# A nanobody against a Thiolapillus glycoside hydrolase

The surface covered by this binder centred on a helix of the target, bordered by a proline-containing loop near the amino terminus and a helical patch near the carboxyl terminus. The target was a glycoside hydrolase family 73 protein from Thiolapillus sp., and the binder a 112-residue nanobody. All structures and effects on binding were computed rather than measured.

Target sequence: MQEPNYVEKKPEPKLSKPGNPEAFTSFMFIAFGSWLTREGFDPKIVIAQSALETGWGRHTPGHNLFGIKSYHEDHMGTKKLVTTEVVNDREVHALAEFSSPNSFDASVRAYIHLIKHTRRYRHIMELLKGLPATAENAEKYITAVHDAGYSTDPKYVIKAMGCYNRVSSIIDSMVN

Starting binder: EVQLVESGGGLVQAGGSLRLSCVASGIDISNIAMAWYRQPPGNERDWVATIYYNITMYADSVKGRFTVSRDNAKNTLYLQMNSLEPEDTATYYCWDYLGNIWGQGTLVTVSS

This is the structural model for those sequences.
Amino acid sequence: MQEPNYVEKKPEPKLSKPGNPEAFTSFMFIAFGSWLTREGFDPKIVIAQSALETGWGRHTPGHNLFGIKSYHEDHMGTKKLVTTEVVNDREVHALAEFSSPNSFDASVRAYIHLIKHTRRYRHIMELLKGLPATAENAEKYITAVHDAGYSTDPKYVIKAMGCYNRVSSIIDSMVN
Amino acid sequence: EVQLVESGGGLVQAGGSLRLSCVASGIDISNIAMAWYRQPPGNERDWVATIYYNITMYADSVKGRFTVSRDNAKNTLYLQMNSLEPEDTATYYCWDYLGNIWGQGTLVTVSS
């Protein structure tokens, strides 16, 4: 007999004031900060990346906080997976769910999976293991992620660090 | 081994107040996100309030009437409910974001 560790799908806290950095940062930090920390991430970095992608929550189509796609189409209209490590039909269906999440929780889960469990990115977690959560180390992470192909925007690191500095200021005022 | 035990529910008239408690054991709640949810009869659980560090967030339906707080020395989460309405009738649960653990719930019934 398996005693269920029953966890109903919970409704997420709702984002108020889309486009407001304080509201967005507070929402992301309170909803996901503990989870991200447990997974080995600096929450300030992850929140900054989502702030950049969504305009501080102004635009979150399909609850996609990070713009992560499990597929892209080639010139013949054939969908291809964005990761080379997924090869069976069951994993293809799971990745399709991640790229069109039905909740912000699913979007954060997809980000964690992408960074921690794909070959392109998983070395980055080792790079920062045990290092303090400083702006300098945040820039190393964001640069490494960008170099690995996370974004085609040549100004990604500058933009994400701008969001990071704002996010860091907001969070520090809350936890200190 | 982690347990969350809610208490303080009961029958109250509309306009009244109640204070719910959630005593945690097996974890230190001071540095994790904790929340209150409620499940109205015959409905799904709804988010009510969350506290993490100095940050609190509230569902629109309770904002201004409910206050979430905690006493780290007692490892206890609170929900102060004021100006209660019949629509607040529900079983109230506390939630541990880190361990994804629910308490057993405490019933609040608001009569008109």

Residues are numbered sequentially along each chain, not by an antibody scheme. Initially, the binder's CDR2 residues Thr50, Tyr52, Tyr53, Ile55 and Met57 covered a hydrophobic patch around target Phe29 and Ile30. Binder Leu98, in CDR3, met target Arg38, while the framework lay against the target's loop. Each trial was compared with its parent, the best design up to that point.

## Trial 1: p.Met57Tyr and p.Gly99Gln

The variant carrying p.Met57Tyr and p.Gly99Gln was predicted to bind less tightly than the parent. Binder Met57 had rested against target Pro13, Phe27 and Ile30, and Gly99 had grazed target Arg38. The variant could not be placed reliably. A rigid ring may have fitted less well than flexible methionine, but neither change was tested alone.

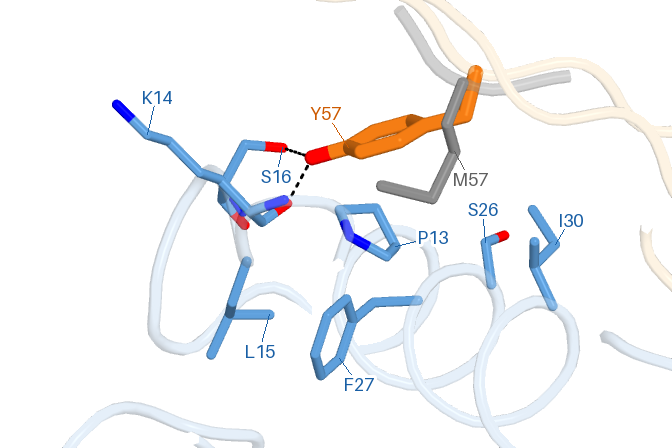
The p.Met57Tyr change near target Pro13, Phe27 and Ile30, with the old side chain gray, the new one orange and target residues blue. Here and below, any dashes link polar atoms that lie close in one sampled model; only those that persist from model to model count as bonds in the text.

## Trial 2: p.Asn31Lys

The binder was altered by p.Asn31Lys, and its predicted grip loosened. Asn31, in CDR1, had only brushed target Ser34, and no dependable pose emerged with lysine. So marginal a contact did not explain the loss.

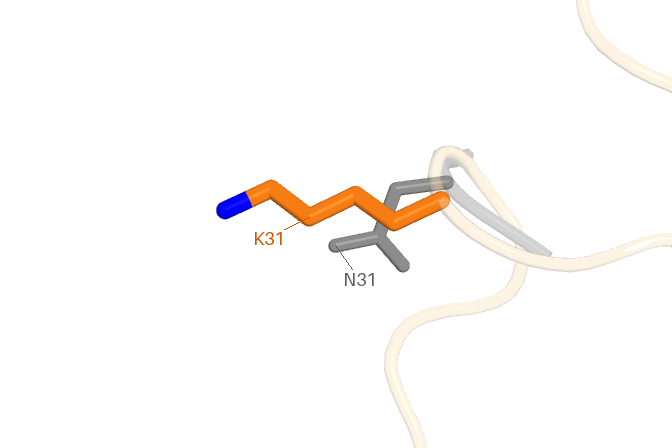
The p.Asn31Lys change, with no target residue near enough to draw.

## Trial 3: p.Thr50Asp and p.Leu98Gln

With p.Thr50Asp and p.Leu98Gln, the binder's modelled hold was weaker. Binder Thr50 had touched target Ile30, while Leu98 had leaned on target Arg38 and hydrogen-bonded to it through the backbone. The new contacts were uncertain. Burying a carboxylate beside isoleucine could have been costly, although the glutamine may also have contributed.

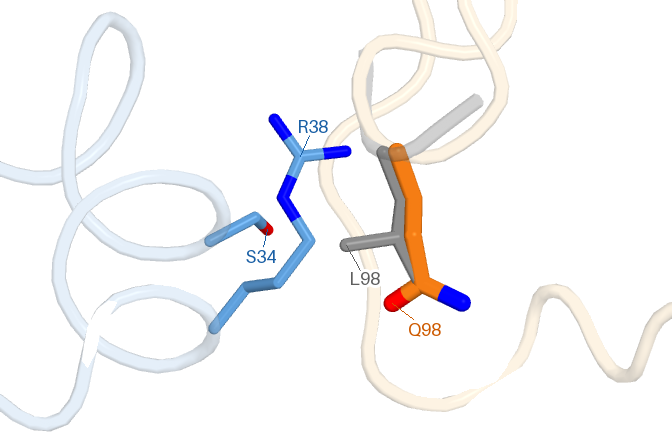
The p.Leu98Gln change, laid onto the parent's pose, near target Ser34 and Arg38.

## Trial 4: p.Tyr52Val and p.Tyr53Lys

The computed grip of the p.Tyr52Val and p.Tyr53Lys variant loosened. Binder Tyr52 had covered target Phe29, Ile30, Gly33 and Ser34, and Tyr53 had met target Phe29 and Val175. No convincing placement remained, perhaps because the paired changes removed too much aromatic surface from the hydrophobic patch.

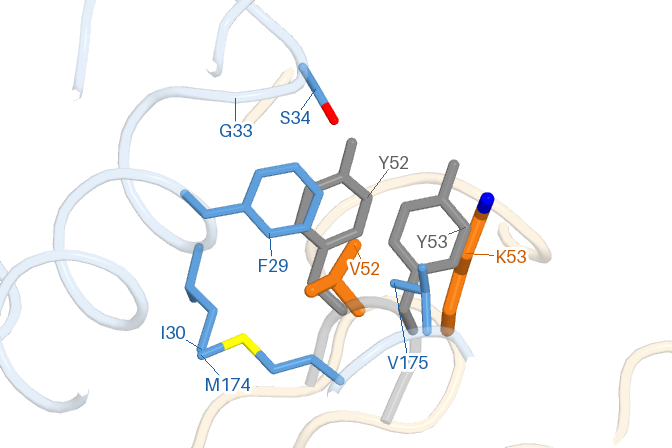
The p.Tyr52Val and p.Tyr53Lys changes near target Phe29, Ile30, Ser34 and Val175.

## Trial 5: p.Leu98Ala

In the modelled complex, p.Leu98Ala was an affinity-enhancing change. Alanine gave up leucine's backbone hydrogen bond to target Arg38 but still touched that residue, and also reached target Trp35. Binder Asp96 gained a salt bridge with target Arg38, suggesting that the smaller side chain let the charges approach. This variant became the parent.

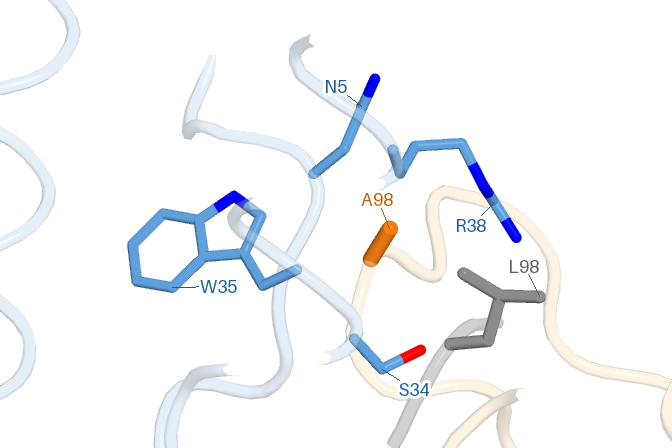
The p.Leu98Ala change near target Ser34, Trp35 and Arg38.

## Trial 6: p.Tyr53Phe, p.Asp96Ser and p.Ala98Pro

Applied together, p.Tyr53Phe, p.Asp96Ser and p.Ala98Pro were predicted to be highly detrimental to binding. The pose was unresolved. Serine lacked the charge that had paired with target Arg38, proline constrained the backbone beside target Trp35, and phenylalanine removed a hydroxyl from the ring beside target Phe29. Any of these could have contributed.

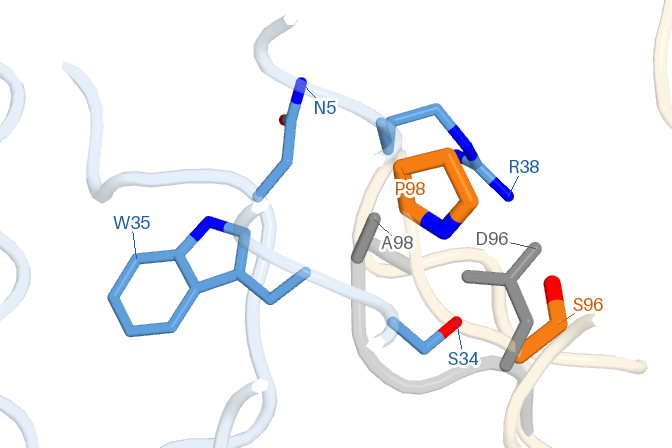
The p.Ala98Pro and p.Asp96Ser changes, laid onto the parent's pose, near target Trp35 and Arg38.

## Trial 7: p.Tyr52Val, p.Asp96Tyr and p.Asn100Leu

The variant combining p.Tyr52Val, p.Asp96Tyr and p.Asn100Leu was predicted to bind far less tightly than the parent. It lacked both the Tyr52 side chain, which had covered the hydrophobic patch and hydrogen-bonded to the backbone of target Ser34, and the charge that had engaged target Arg38. Binder Asn100 had made no lasting contact. Losing two anchors was a plausible cause, but no trustworthy pose confirmed it.

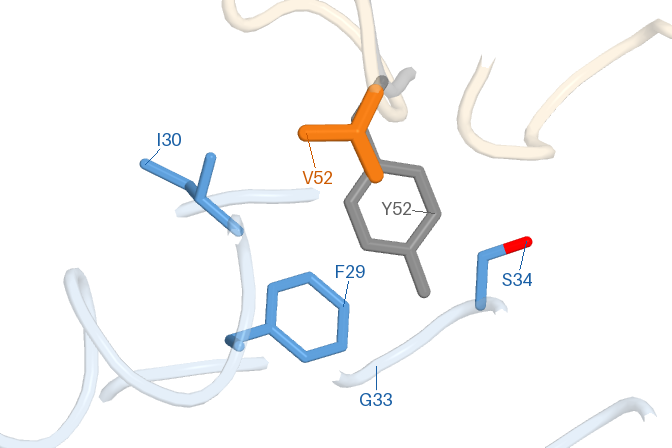
The p.Tyr52Val change, laid onto the parent's pose, near target Phe29, Ile30, Gly33 and Ser34.

## Trial 8: p.Ala33Ser

The binder was altered by p.Ala33Ser, which loosened its computed grip. Alanine and serine at this CDR1 position made the same backbone hydrogen bond to target Ser34. The added hydroxyl found no target partner, but the contacts did not otherwise explain the decline.

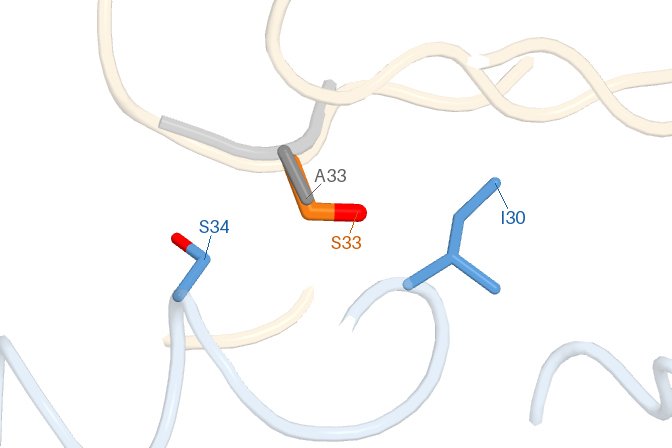
The p.Ala33Ser change near target Ile30 and Ser34.

## Trial 9: p.Ala33Ser and p.Asn100Arg

With p.Ala33Ser and p.Asn100Arg, the binder's predicted hold was stronger. Where asparagine had lacked a stable partner, binder Arg100 lay against target Trp35, hydrogen-bonded to the backbone of target Ala31 and formed a salt bridge with target Asp105, despite the like charge of target Arg109 nearby. Binder Ser33 added a hydrogen bond to the backbone of target Ile30.

The pose shifted: binder Ile32 and Tyr37 gained contacts with target Ser34 and Glu12, respectively, while binder Asp96 and Ala98 released target Arg38. Since serine alone had been unfavorable, arginine probably drove the gain. Both changes were carried forward.

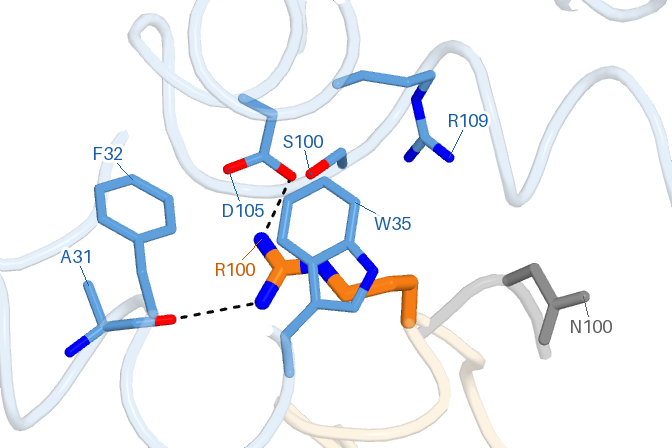
The p.Asn100Arg change, with the old binder laid onto the new pose, near target Ala31, Trp35, Asp105 and Arg109.

## Trial 10: p.Tyr53Gly, p.Met57Tyr and p.Ala98Val

The modelled grip of the p.Tyr53Gly, p.Met57Tyr and p.Ala98Val variant loosened greatly. In the parent, Tyr53 had met target Phe29 and Val175, Met57 target Pro13 and Ile30, and Ala98 target Ser34. The variant found no reliable seat. Crowding by tyrosine or valine, or added flexibility from glycine, could have been responsible.

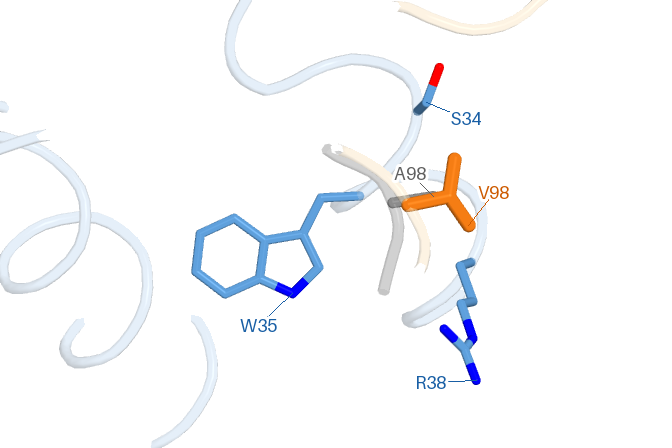
The p.Ala98Val change near target Ser34, Trp35 and Arg38.

## Trial 11: p.Ala98Ser

In the computed complex, p.Ala98Ser was an affinity-reducing change. Both residues sat against target Ser34, so no lost contact accounted for the result. A nonpolar methyl group may have suited this spot better than a hydroxyl that had to shed water.

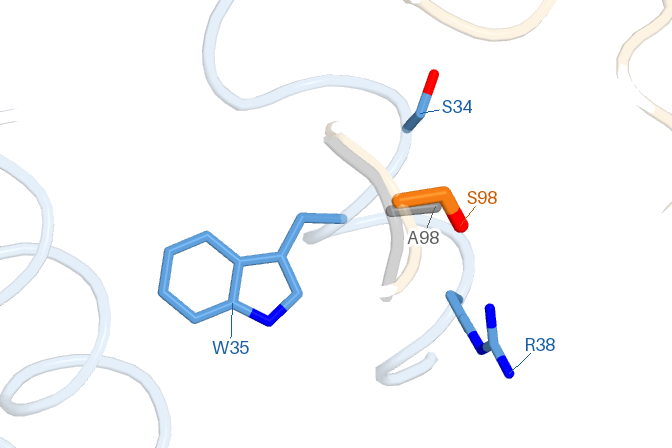
The p.Ala98Ser change near target Ser34, Trp35 and Arg38.

## Trial 12: p.Arg100Leu

Applied to the parent, p.Arg100Leu was predicted to be detrimental to binding. Leucine kept the contact with target Trp35 but lost the salt bridge to target Asp105 and the hydrogen bond to target Ala31. Binder Tyr37 also left target Glu12. Arginine's value therefore seemed to depend on its charged, hydrogen-bonding tip.

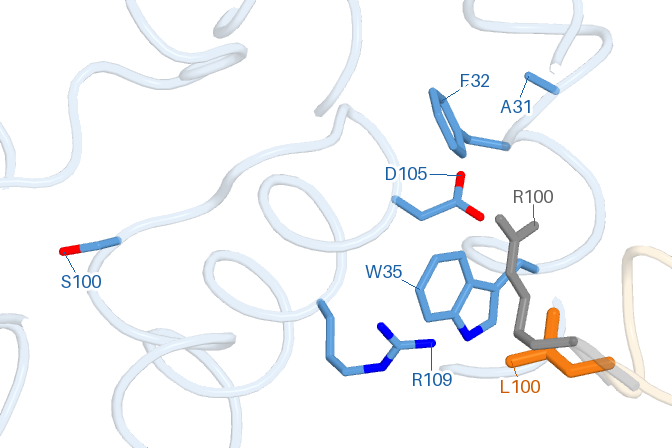
The p.Arg100Leu change near target Ala31, Trp35 and Asp105.

## Trial 13: p.Ser33Glu, p.Tyr52His and p.Asn54Lys

The variant with p.Ser33Glu, p.Tyr52His and p.Asn54Lys was predicted to bind much less tightly than the parent. Binder Ser33 had hydrogen-bonded to target Ile30 and Ser34, and Tyr52 had engaged both of these and target Phe29. Binder Asn54 had no persistent partner. The new arrangement was uncertain, but a longer, charged residue and a smaller, more polar ring may both have fitted the helix poorly.

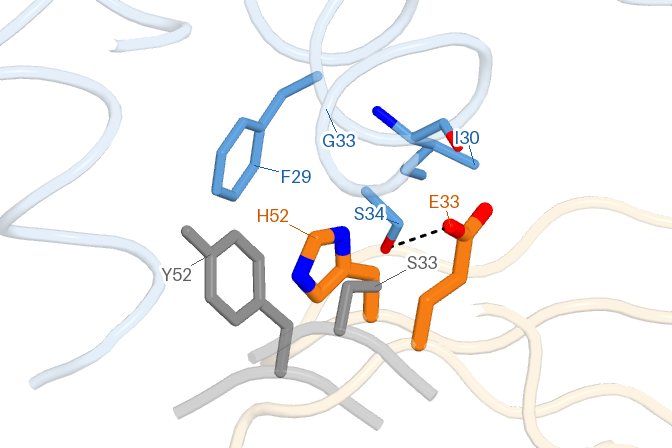
The p.Tyr52His and p.Ser33Glu changes near target Phe29, Ile30, Gly33 and Ser34.

## Trial 14: p.Asn31Lys, p.Tyr53Ala and p.Gly99Glu

The binder was altered by p.Asn31Lys, p.Tyr53Ala and p.Gly99Glu, and its predicted grip tightened. Glu99 lay along target Arg38 and formed a salt bridge where glycine had hardly reached. Ala53 gave up tyrosine's contacts with target Phe29 and Val175, but binder Tyr52 took over the latter. Binder Lys31, like asparagine, only skimmed target Ser34. In the framework, Glu44 gained contact with target Lys9 and Tyr37 left target Glu12.

The bridge from Glu99 was a likely contributor, though no variant isolated it. All three changes passed into the new parent.

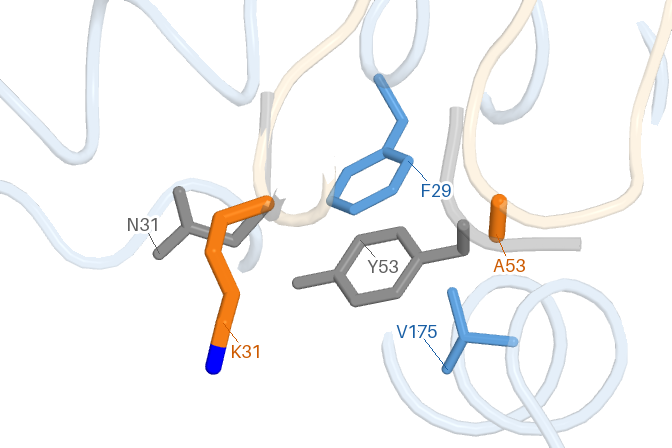
The p.Tyr53Ala and p.Asn31Lys changes, shown with target Phe29 and Val175.

## Trial 15: p.Ile55Leu and p.Tyr97Glu

With p.Ile55Leu and p.Tyr97Glu, the binder's computed hold was weaker. Leu55 kept isoleucine's contact with target Met174 and added target Phe29 and Ile30. Glu97 traded tyrosine's contact with target Ala31 for a salt bridge to target Lys10. The pose moved, bringing binder Tyr37 and Arg45 onto target Lys10 and Pro11, while binder Tyr37, Glu44 and Tyr52 lost their packing against target Pro101, Lys9 and Val175, respectively. The new contacts apparently did not repay those surrendered.

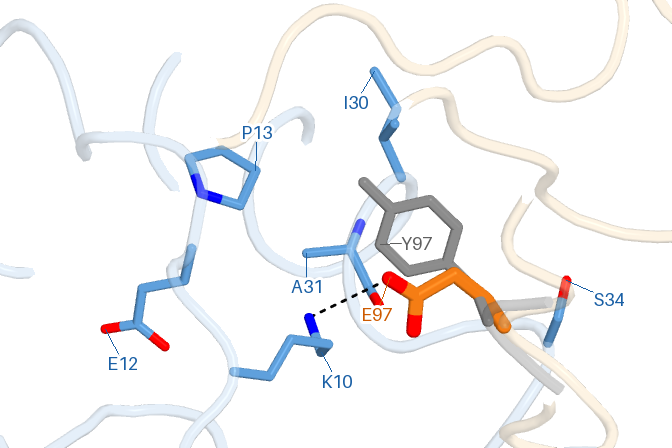
The p.Tyr97Glu change near target Lys10, Glu12 and Ala31.

## The resulting design

The best design came from trial 14 and was predicted to bind far better than the starting nanobody, although its modelled interface was only moderately certain. It carried p.Asn31Lys, p.Ala33Ser, p.Tyr53Ala, p.Leu98Ala, p.Gly99Glu and p.Asn100Arg.

Final binder: EVQLVESGGGLVQAGGSLRLSCVASGIDISKISMAWYRQPPGNERDWVATIYANITMYADSVKGRFTVSRDNAKNTLYLQMNSLEPEDTATYYCWDYAERIWGQGTLVTVSS

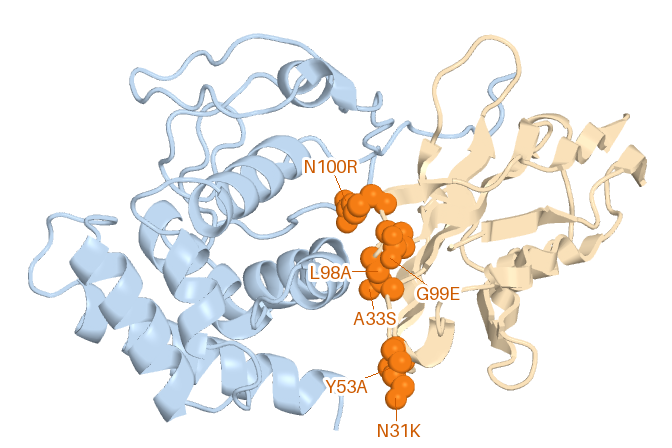
The final complex, with the target pale blue, the binder pale orange and side chains differing from the start as orange spheres.

## What the target wants from a binder

The predictions favored hydrophobic cover for target Phe29, Ile30, Met174 and Val175, supplied by an aromatic ring at binder position 52 and aliphatic side chains at 55 and 57. A small residue at binder position 33 hydrogen-bonded to the helix, while the framework supported the interface at target Lys9, Glu12 and Pro101. In CDR3, the clearest preferences were for small, nonpolar alanine at 98 and for arginine at 100, reaching past target Trp35 to Asp105. Glutamate at binder position 99, facing target Arg38, was favored as part of a combination.

The predictions argued against leucine or serine at binder position 98 and against leucine at 100. Less certainly, because the changes came in groups, they discouraged shrinking binder Tyr52, putting tyrosine at 57, or placing acidic residues at 33, 50 or 97.